# Editing an antibody against a DUF4019 domain-containing protein

Target, a DUF4019 domain-containing protein from Gammaproteobacteria: MKKLILILSLCISSVAWANPMSGSSAAQEWLNIIDAGQYGESWQKAGSFFKSQLSQNKWESILKGIRIPLGKVTSRAELSAKKYSTLPGVPDGKYLVIQFKTEFQNKKSSTETLTLSKNSGQWLPVGYFIN

Starting antibody Fv: VH: QVQLQQSDAELVKPGASVKISCKASGYFLILQLMHWAKQKPEQGLEWIGYIIFGSGITKYNEKFKGKATLTADKSSSTAYMQLNSLTSEDSAVYFCKREPSHHWGQGTTLTVSS VL: DIQMTQSPASLSVSVGETVTITCRASENIKNELAWYQQKQGKSPQLLVYAASKLADGVPSRFSGSGSGTQYSLKINSLQSEDFGSYYCQHDYGLPLTFGGGTRLEIK

Co-folded model of the target and the binder:
Amino acid sequence: MKKLILILSLCISSVAWANPMSGSSAAQEWLNIIDAGQYGESWQKAGSFFKSQLSQNKWESILKGIRIPLGKVTSRAELSAKKYSTLPGVPDGKYLVIQFKTEFQNKKSSTETLTLSKNSGQWLPVGYFIN
Amino acid sequence: QVQLQQSDAELVKPGASVKISCKASGYFLILQLMHWAKQKPEQGLEWIGYIIFGSGITKYNEKFKGKATLTADKSSSTAYMQLNSLTSEDSAVYFCKREPSHHWGQGTTLTVSS
Amino acid sequence: DIQMTQSPASLSVSVGETVTITCRASENIKNELAWYQQKQGKSPQLLVYAASKLADGVPSRFSGSGSGTQYSLKINSLQSEDFGSYYCQHDYGLPLTFGGGTRLEIK
Repeated sequence: MKKLILILSLCISSVAWANPMSGSSAAQEWLNIIDAGQYGESWQKAGSFFKSQLSQNKWESILKGIRIPLGKVTSRAELSAKKYSTLPGVPDGKYLVIQFKTEFQNKKSSTETLTLSKNSGQWLPVGYFIN
Repeated sequence: QVQLQQSDAELVKPGASVKISCKASGYFLILQLMHWAKQKPEQGLEWIGYIIFGSGITKYNEKFKGKATLTADKSSSTAYMQLNSLTSEDSAVYFCKREPSHHWGQGTTLTVSS
Repeated sequence: DIQMTQSPASLSVSVGETVTITCRASENIKNELAWYQQKQGKSPQLLVYAASKLADGVPSRFSGSGSGTQYSLKINSLQSEDFGSYYCQHDYGLPLTFGGGTRLEIK
């Protein structure tokens, strides 16, 4: 009993490490930031490739222009999630491209495409666009 | 490699309309944004506006509202600019430019002449 | 609208010289500034973005600097292929505006 309590204390310390997020969970968490209108934070939490392509100010300005007129998300469903080792215009690595069928208050049919990279060791957004 | 191919030069009469195309090739992960700019001979560049592929959201320089209409066909990766009620002041070279890559099309020369 | 005042309007210089082109914004643009080179009959090409970041494939003899309202493009050891026009452009807000341009002629 006393040895089990000590092992549990050490296991709690070891188990306190966060499990790596899945690509789908990382995608949802990031989209929740955008849905909340926190466009600057979405840039800050993106991968280094994303940040190298756009300034935070530019990202915020553009994303406000896209998302505010659409209104709130009323539904979002994953259509596909595909893994790639190569994508055009980026270093080879581990990529996940997720497509969502998304409805907004002011647009009933849209597709969101989110690309994540695991090149840093965790899934981070490196691409996002709405059709 | 991203390339932008614009439609051929146009010679048109005053009062007509013209539609200039800009076809993008290649792949971009982030936003697919197309800017348009005007350059008259021996004058600087003027920004006309942009369109976001997919969403179709546009922003215009106030100077060009009513003159220019930006559209896009996401299936063909082609952006269009229509210029209406043409006058000699619309004679210029018109460029498309893709962002974030900062690639420019080759330009389309528009000549408005009686 | 943010006005971009570019100087000089033209310059005549020899190969091997160093030139500086300046661009002043009517308000703080927080380094959201690009420099373009345009050769006669061609489209503009990006040299510098974010005021000081060199675009891929641009020779290291080009450099950008500045902040706030004052920005510069410097060309060290001018080469014959550097002649043409140069433009600054802010990308801080809408509308985007260009400087008036600088025509660089090689003696």

The site spans a largely helical stretch from Phe49 to Ile66, strand residues including Thr115 and Val126 to Asn131, and a loop bearing Leu87, Pro88 and Val90. Antibody residues are prefixed H: (heavy) or L: (light) and numbered sequentially along each chain; unprefixed residues are the target's. All structures and binding changes are computed, not measured. Each variant is built on, and compared with, the incumbent, the best design so far.

## H:Ile30→Phe, H:Leu31→Thr, H:Pro100→Tyr, L:Asp91→Trp

Q: H:Ile30 touches Phe50 and Gln53, H:Leu31 touches Trp59 and Ile66, H:Pro100 meets Gln53 and Leu54, and L:Asp91 pairs with Lys58. Is weaker binding expected after these edits?

A: Yes, much weaker binding is expected. No reliable pose emerges, but losing a salt bridge and a hydrophobic side chain could both hurt.

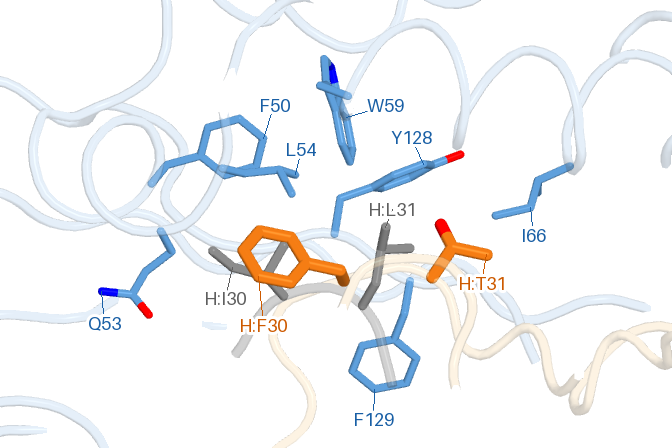
H:Ile30→Phe and H:Leu31→Thr near Phe50, Gln53, Trp59 and Ile66, with old side chains grey, new ones orange and target residues blue. These views use one predicted model apiece and draw its polar contacts as dashes; the description keeps to bonds found in a majority of the models.

## H:Tyr27→Ile, H:Ile57→Leu

Q: H:Tyr27 rests on Pro88, and H:Ile57 on Ile66. Could you say whether replacing both is favourable?

A: No, it is predicted to be strongly unfavourable. The pose is uncertain, leaving these hydrophobic replacements' cost unexplained.

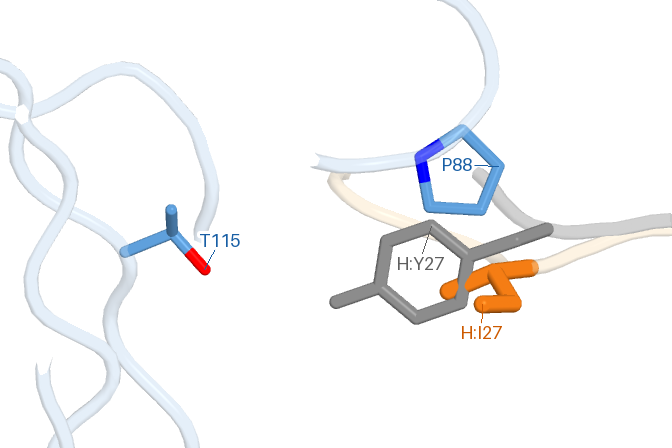
H:Tyr27→Ile near Pro88 and Thr115.

## H:Ile57→Tyr

Q: H:Ile57, in CDR-H2, lies against Ile66. Does H:Ile57→Tyr bring about stronger predicted binding?

A: No, predicted binding weakens. Without a dependable pose, the ring's fit cannot be judged.

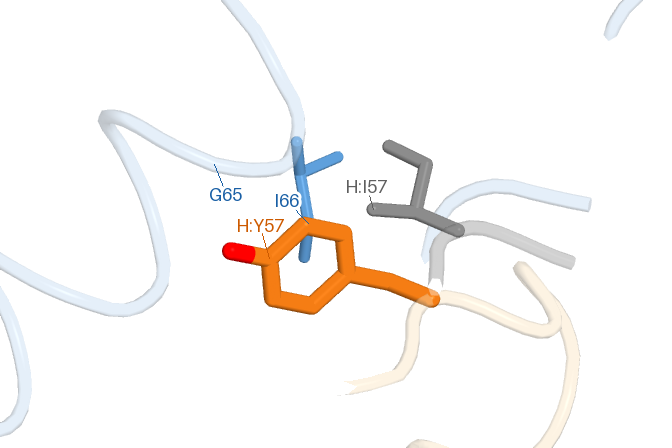
H:Ile57→Tyr beside Gly65 and Ile66.

## L:Tyr92→His

Q: L:Tyr92, in CDR-L3, makes a backbone hydrogen bond to Asn57. Is weaker binding predicted with L:Tyr92→His?

A: Yes, weaker binding is predicted, and the pose is uncertain. Histidine could keep a backbone bond, so that contact does not explain the drop.

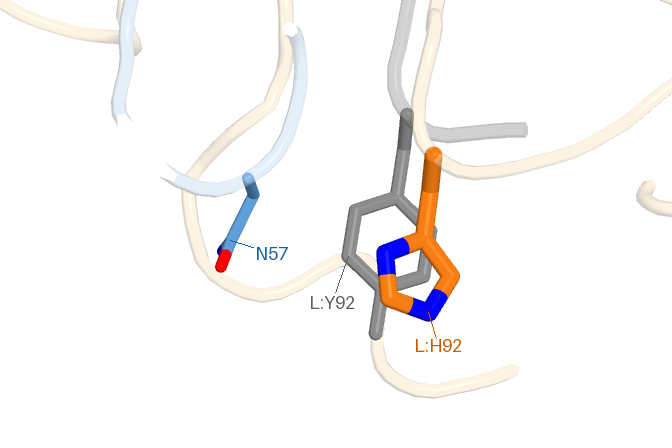
L:Tyr92→His beside Asn57.

## H:Phe28→Leu, H:Leu29→Ile, H:Ser55→Phe, H:Pro100→His

Q: H:Phe28 grazes Phe129, H:Leu29 touches Phe49 and Thr115, and H:Pro100 meets Gln53 and Leu54. H:Leu29 and H:Ser55 form backbone hydrogen bonds with Tyr128 and Ile130, respectively. Is changing all four favourable?

A: No, the prediction is strongly unfavourable, with no trustworthy pose. Altered side-chain shapes may disturb the backbone pairing along the target strand.

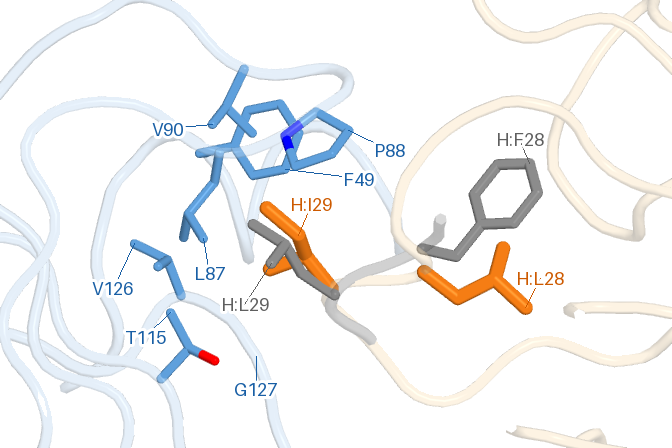
H:Leu29→Ile and H:Phe28→Leu near Phe49, Pro88 and Thr115.

## H:Leu29→Tyr

Q: H:Leu29, in CDR-H1, touches Phe49 and Thr115 and pairs with Tyr128's backbone. Does H:Leu29→Tyr strengthen modelled binding?

A: Yes, stronger binding is predicted, and this variant becomes the incumbent. Tyrosine keeps those contacts, adds Leu87, Pro88 and Val90, and hydrogen-bonds to Pro88's backbone. Its ring probably fills hydrophobic space beyond leucine's reach, while its hydroxyl finds a polar partner.

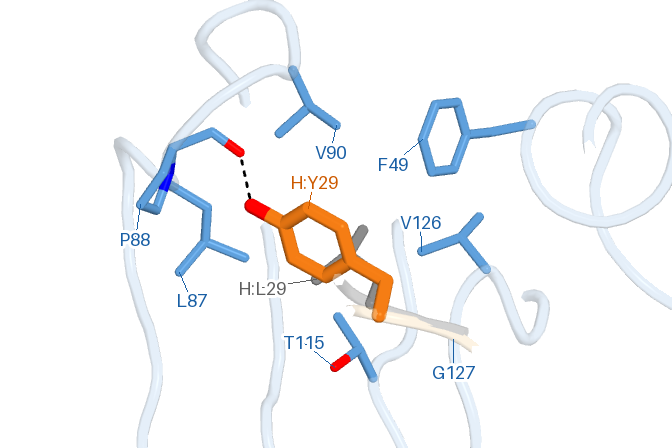
H:Leu29→Tyr among Phe49, Leu87, Pro88, Val90 and Thr115.

## H:Leu33→Val, L:Glu32→Gln, L:Asp91→Glu, L:Tyr92→Asp

Q: H:Leu33 touches Ile62, L:Glu32 hydrogen-bonds to Ser55, L:Asp91 pairs with Lys58, and L:Tyr92 contacts Asn57. Are these edits expected to weaken binding?

A: Yes, a large loss is expected, and no pose is credible. Valine may fall short of Ile62, and changes in charge and length may misalign the polar contacts.

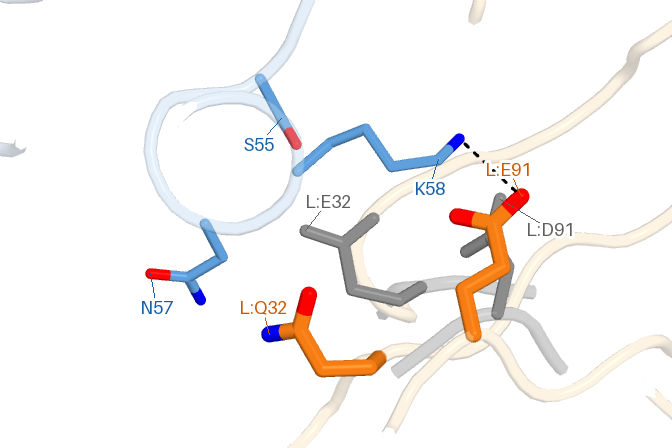
L:Glu32→Gln and L:Asp91→Glu near Ser55, Asn57 and Lys58.

## H:Tyr27→Trp, H:Ile30→Phe, H:Pro100→Asn, L:Glu32→Ile

Q: H:Tyr27 touches Pro88, H:Ile30 meets Phe50 and Gln53, H:Pro100 meets Gln53 and Leu54, and L:Glu32 bonds to Ser55. Would you call these edits favourable?

A: No, they are computed to be very unfavourable. The pose is unresolved; larger rings may crowd CDR-H1, and isoleucine's side chain cannot hydrogen-bond to Ser55.

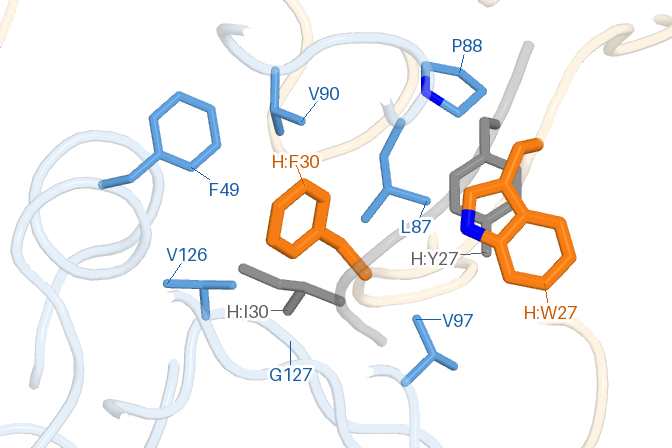
H:Ile30→Phe and H:Tyr27→Trp near Phe49, Leu87 and Pro88.

## H:Ile57→Tyr, with H:Tyr29 present

Q: H:Ile57 still touches Ile66. Does H:Ile57→Tyr bring about stronger predicted binding in this background?

A: No, modelled binding weakens. Tyrosine trades Ile66 for Gly65 and Pro69 and hydrogen-bonds to Gly65's backbone. H:Ile30 gains Leu54, but H:Tyr29 loses Thr115. The lost packing may outweigh the additions.

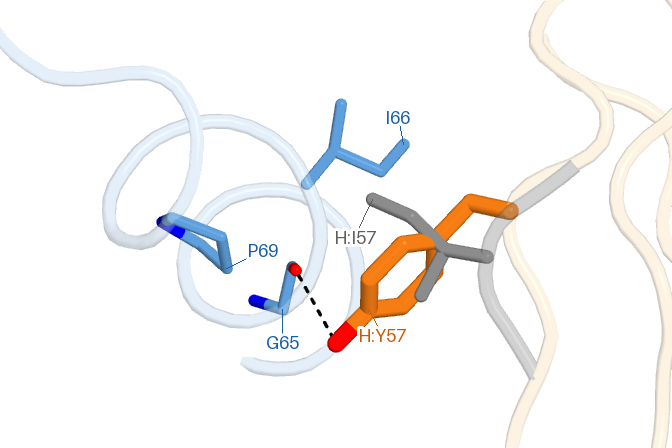
H:Ile57→Tyr near Gly65, Ile66 and Pro69.

## H:Leu31→Phe, L:Gly93→Asn

Q: H:Leu31 touches Trp59, Ile66 and Phe129 and pairs with Tyr128's backbone; L:Gly93 has no lasting contact. Is weaker binding expected from this variant?

A: No, better binding is expected, and both edits are kept. Phenylalanine retains those contacts and also packs against Ile62, Leu63, Tyr128 and Ile130, while L:Asn93 stays unengaged. H:Phe28 gains Phe129 and H:Ile30 gains Leu54, though H:Glu99 loses packing against Lys58. Better filling between helix and strand is plausible, but neither edit is tested alone.

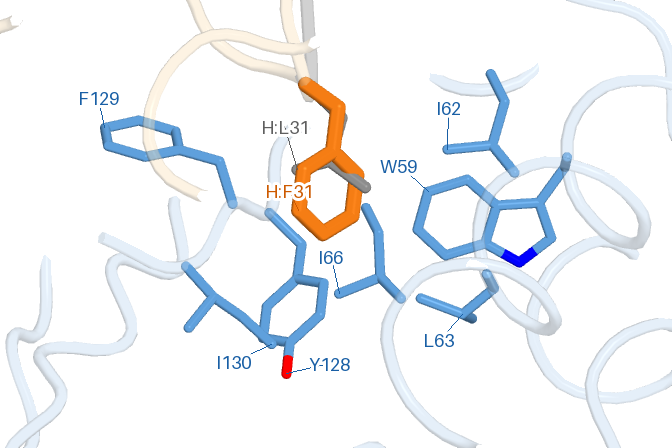
H:Leu31→Phe among Trp59, Ile62, Leu63, Ile66 and Tyr128.

## H:Gln32→Asn, H:Phe53→Ile, H:Ile57→Tyr, H:Pro100→Asn

Q: H:Ile57 touches Ile66 and H:Pro100 touches Gln53; H:Gln32 and H:Phe53 lack consistent contacts. Could you say whether this combination is favourable?

A: Yes, it is predicted to be favourable, and all four edits carry forward. H:Tyr57 touches both Gly65 and Ile66, H:Asn100 keeps Gln53, and the other two remain unengaged. H:Ile30 gains Trp59 while H:Phe31 loses Ile130. Since H:Ile57→Tyr alone fares worse in earlier backgrounds, its surroundings may now suit it, or the other edits may outweigh it.

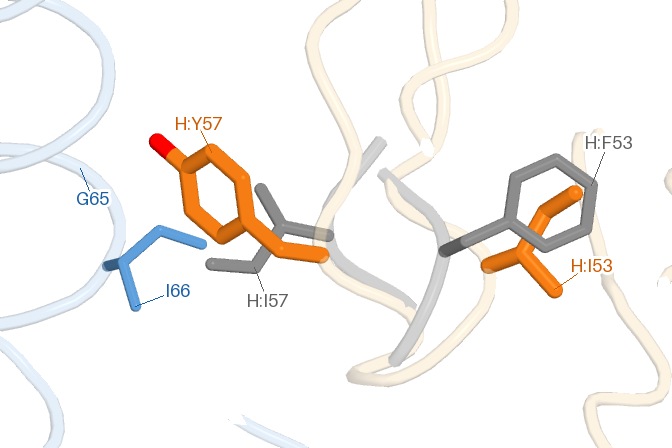
H:Ile57→Tyr and H:Phe53→Ile, with Gly65 and Ile66.

## H:Ile30→Tyr, H:Phe31→Met, H:Asn100→Asp, L:Tyr92→Glu

Q: H:Ile30 touches Phe50, Gln53, Leu54 and Trp59, and H:Phe31 sits between Trp59, Ile66 and Tyr128. H:Asn100 meets Gln53, and L:Tyr92 meets Asn57. Do these edits strengthen computed binding?

A: No, predicted binding weakens sharply, with no convincing pose. Reshaping both hydrophobic anchors may spoil their fit, and the new charges may lack partners.

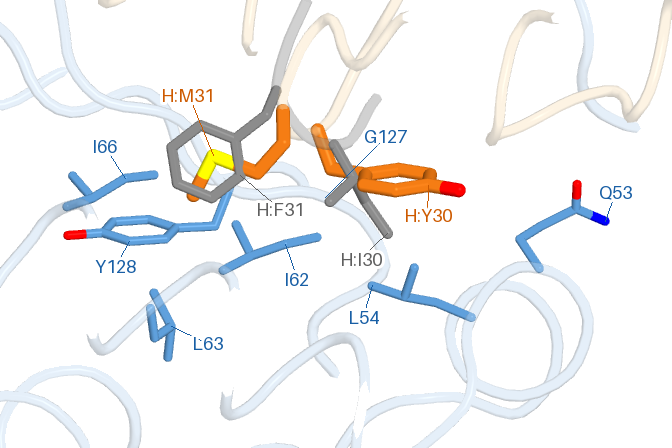
H:Phe31→Met and H:Ile30→Tyr near Leu54, Ile62, Ile66 and Tyr128.

## H:Phe28→Gln, H:Ser101→Asp, H:His102→Arg, L:Pro95→Arg

Q: H:Phe28 lies against Phe129; the other three have no persistent target contact. Is this variant predicted to bind less well?

A: No, better binding is predicted, making it the incumbent. H:Gln28 only brushes Phe129, and the new charged residues make no stable target contact. Elsewhere, L:Glu32 gains a salt bridge to Lys58, L:Leu94 packs against Lys58, and H:Tyr29 against Pro88, while H:Phe31 loses its backbone bond to Tyr128. The benefit may come indirectly, through loop positioning.

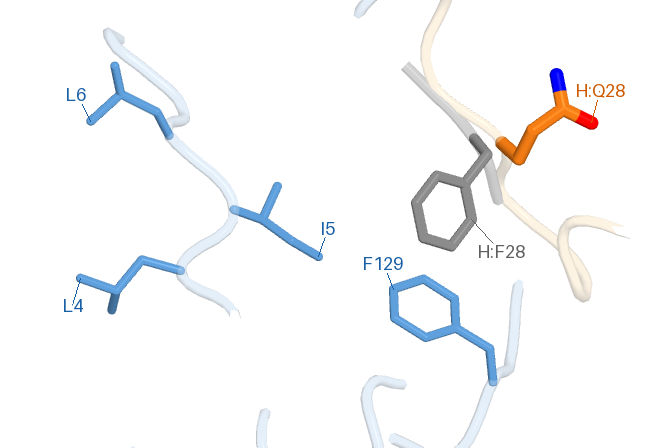
H:Phe28→Gln with Phe129, Leu4, Ile5 and Leu6.

## H:Tyr57→Met, L:Glu32→Gln, L:Asp91→Gln, L:Leu94→Trp

Q: H:Tyr57 touches Ile66, and L:Leu94 touches Lys58 and Ile62. L:Glu32 and L:Asp91 form salt bridges with Lys58, the former also bonding to Ser55 and Asn57. Are these edits favourable?

A: No, they are predicted to be highly unfavourable, and the pose is doubtful. Neutral glutamines cannot preserve either salt bridge, and tryptophan may crowd the helix.

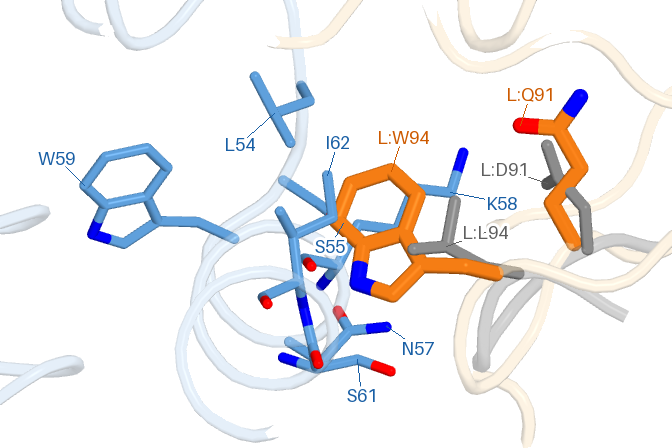
L:Leu94→Trp and L:Asp91→Gln near Asn57, Lys58 and Ile62, with the variant overlaid on the incumbent's pose.

## H:Tyr27→Leu, H:Ile30→Tyr

Q: H:Tyr27 rests on Pro88; H:Ile30 touches Phe50, Gln53, Leu54 and Trp59. Does this pair bring about stronger predicted binding?

A: No, computed binding weakens. H:Leu27 keeps Pro88, but H:Tyr30 retains only Gln53, and H:Tyr29 loses Phe49, Val90 and Thr115. H:Gln28 gains Phe129, while H:Lys74 approaches the like-charged Lys107. The ring at H:30 may fit poorly and displace its neighbour.

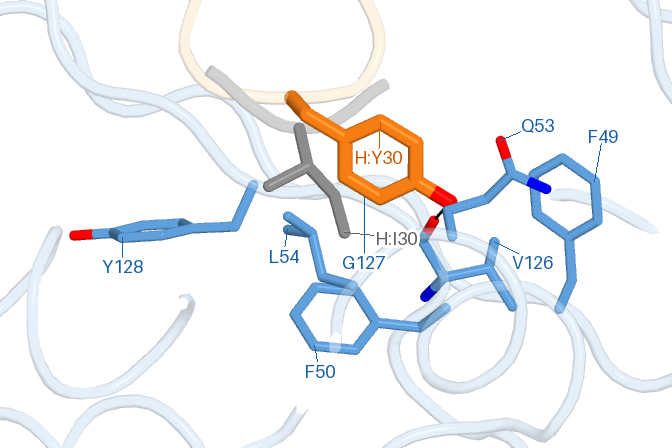
H:Ile30→Tyr near Phe49, Phe50, Gln53 and Leu54.

## H:Gly54→Leu, H:Ser55→Asp

Q: Both original residues skim Ile130 and Asn131, and H:Ser55 also grazes Ile66. Is weaker binding expected after replacing them?

A: Yes, far weaker binding is expected. H:Leu54 reaches Phe129 and Asn131, and H:Asp55 presses against Ile66. Losing glycine may strain the loop, and a carboxylate is poorly suited to a hydrophobic neighbour.

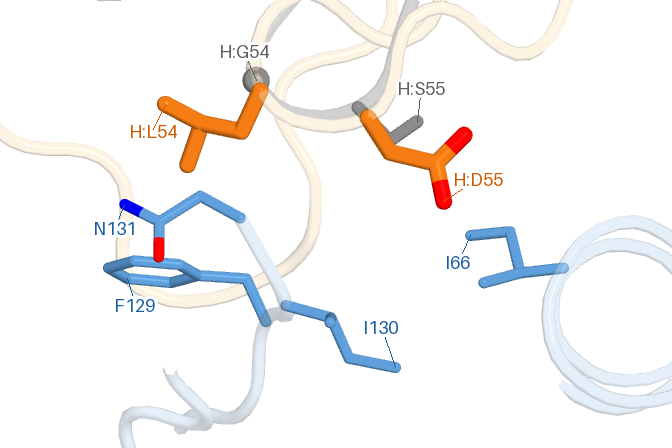
H:Gly54→Leu and H:Ser55→Asp near Ile66, Phe129, Ile130 and Asn131.

## The resulting design

The best design is the variant that adds H:Phe28→Gln, H:Ser101→Asp, H:His102→Arg and L:Pro95→Arg to the earlier retained edits. It has a confidently modelled interface and is predicted to bind far better than the start.

Its sequence: VH: QVQLQQSDAELVKPGASVKISCKASGYQYIFNLMHWAKQKPEQGLEWIGYIIIGSGYTKYNEKFKGKATLTADKSSSTAYMQLNSLTSEDSAVYFCKRENDRHWGQGTTLTVSS VL: DIQMTQSPASLSVSVGETVTITCRASENIKNELAWYQQKQGKSPQLLVYAASKLADGVPSRFSGSGSGTQYSLKINSLQSEDFGSYYCQHDYNLRLTFGGGTRLEIK

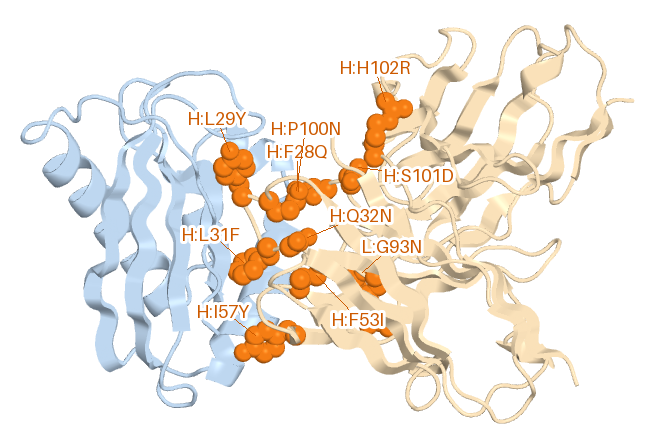
The whole final complex, target pale blue and binder pale orange, with side chains that differ from the start as orange spheres.

## What this target wants

The predictions favour a hydrophobic CDR-H1. Tyrosine at H:29, the only gain isolated to one edit, reaches from Phe49 to the Pro88 loop. Isoleucine at H:30 fits against Phe50, Leu54 and Trp59, and phenylalanine at H:31 sits between helix and strand. H:Tyr27, H:Leu33, H:Ile52 and H:Tyr57 add packing on Pro88, Ile62 and Ile66, though tyrosine at H:57 appears context-dependent.

Around Lys58, the predictions favour acids at H:99, L:32 and L:91, flanked by L:Leu94 and by L:Tyr92 against Asn57. They disfavour histidine at L:92. On the less certain evidence of combined edits, they also argue against rings at H:30, neutralising the light-chain acids, and bulk or charge at H:54 and H:55.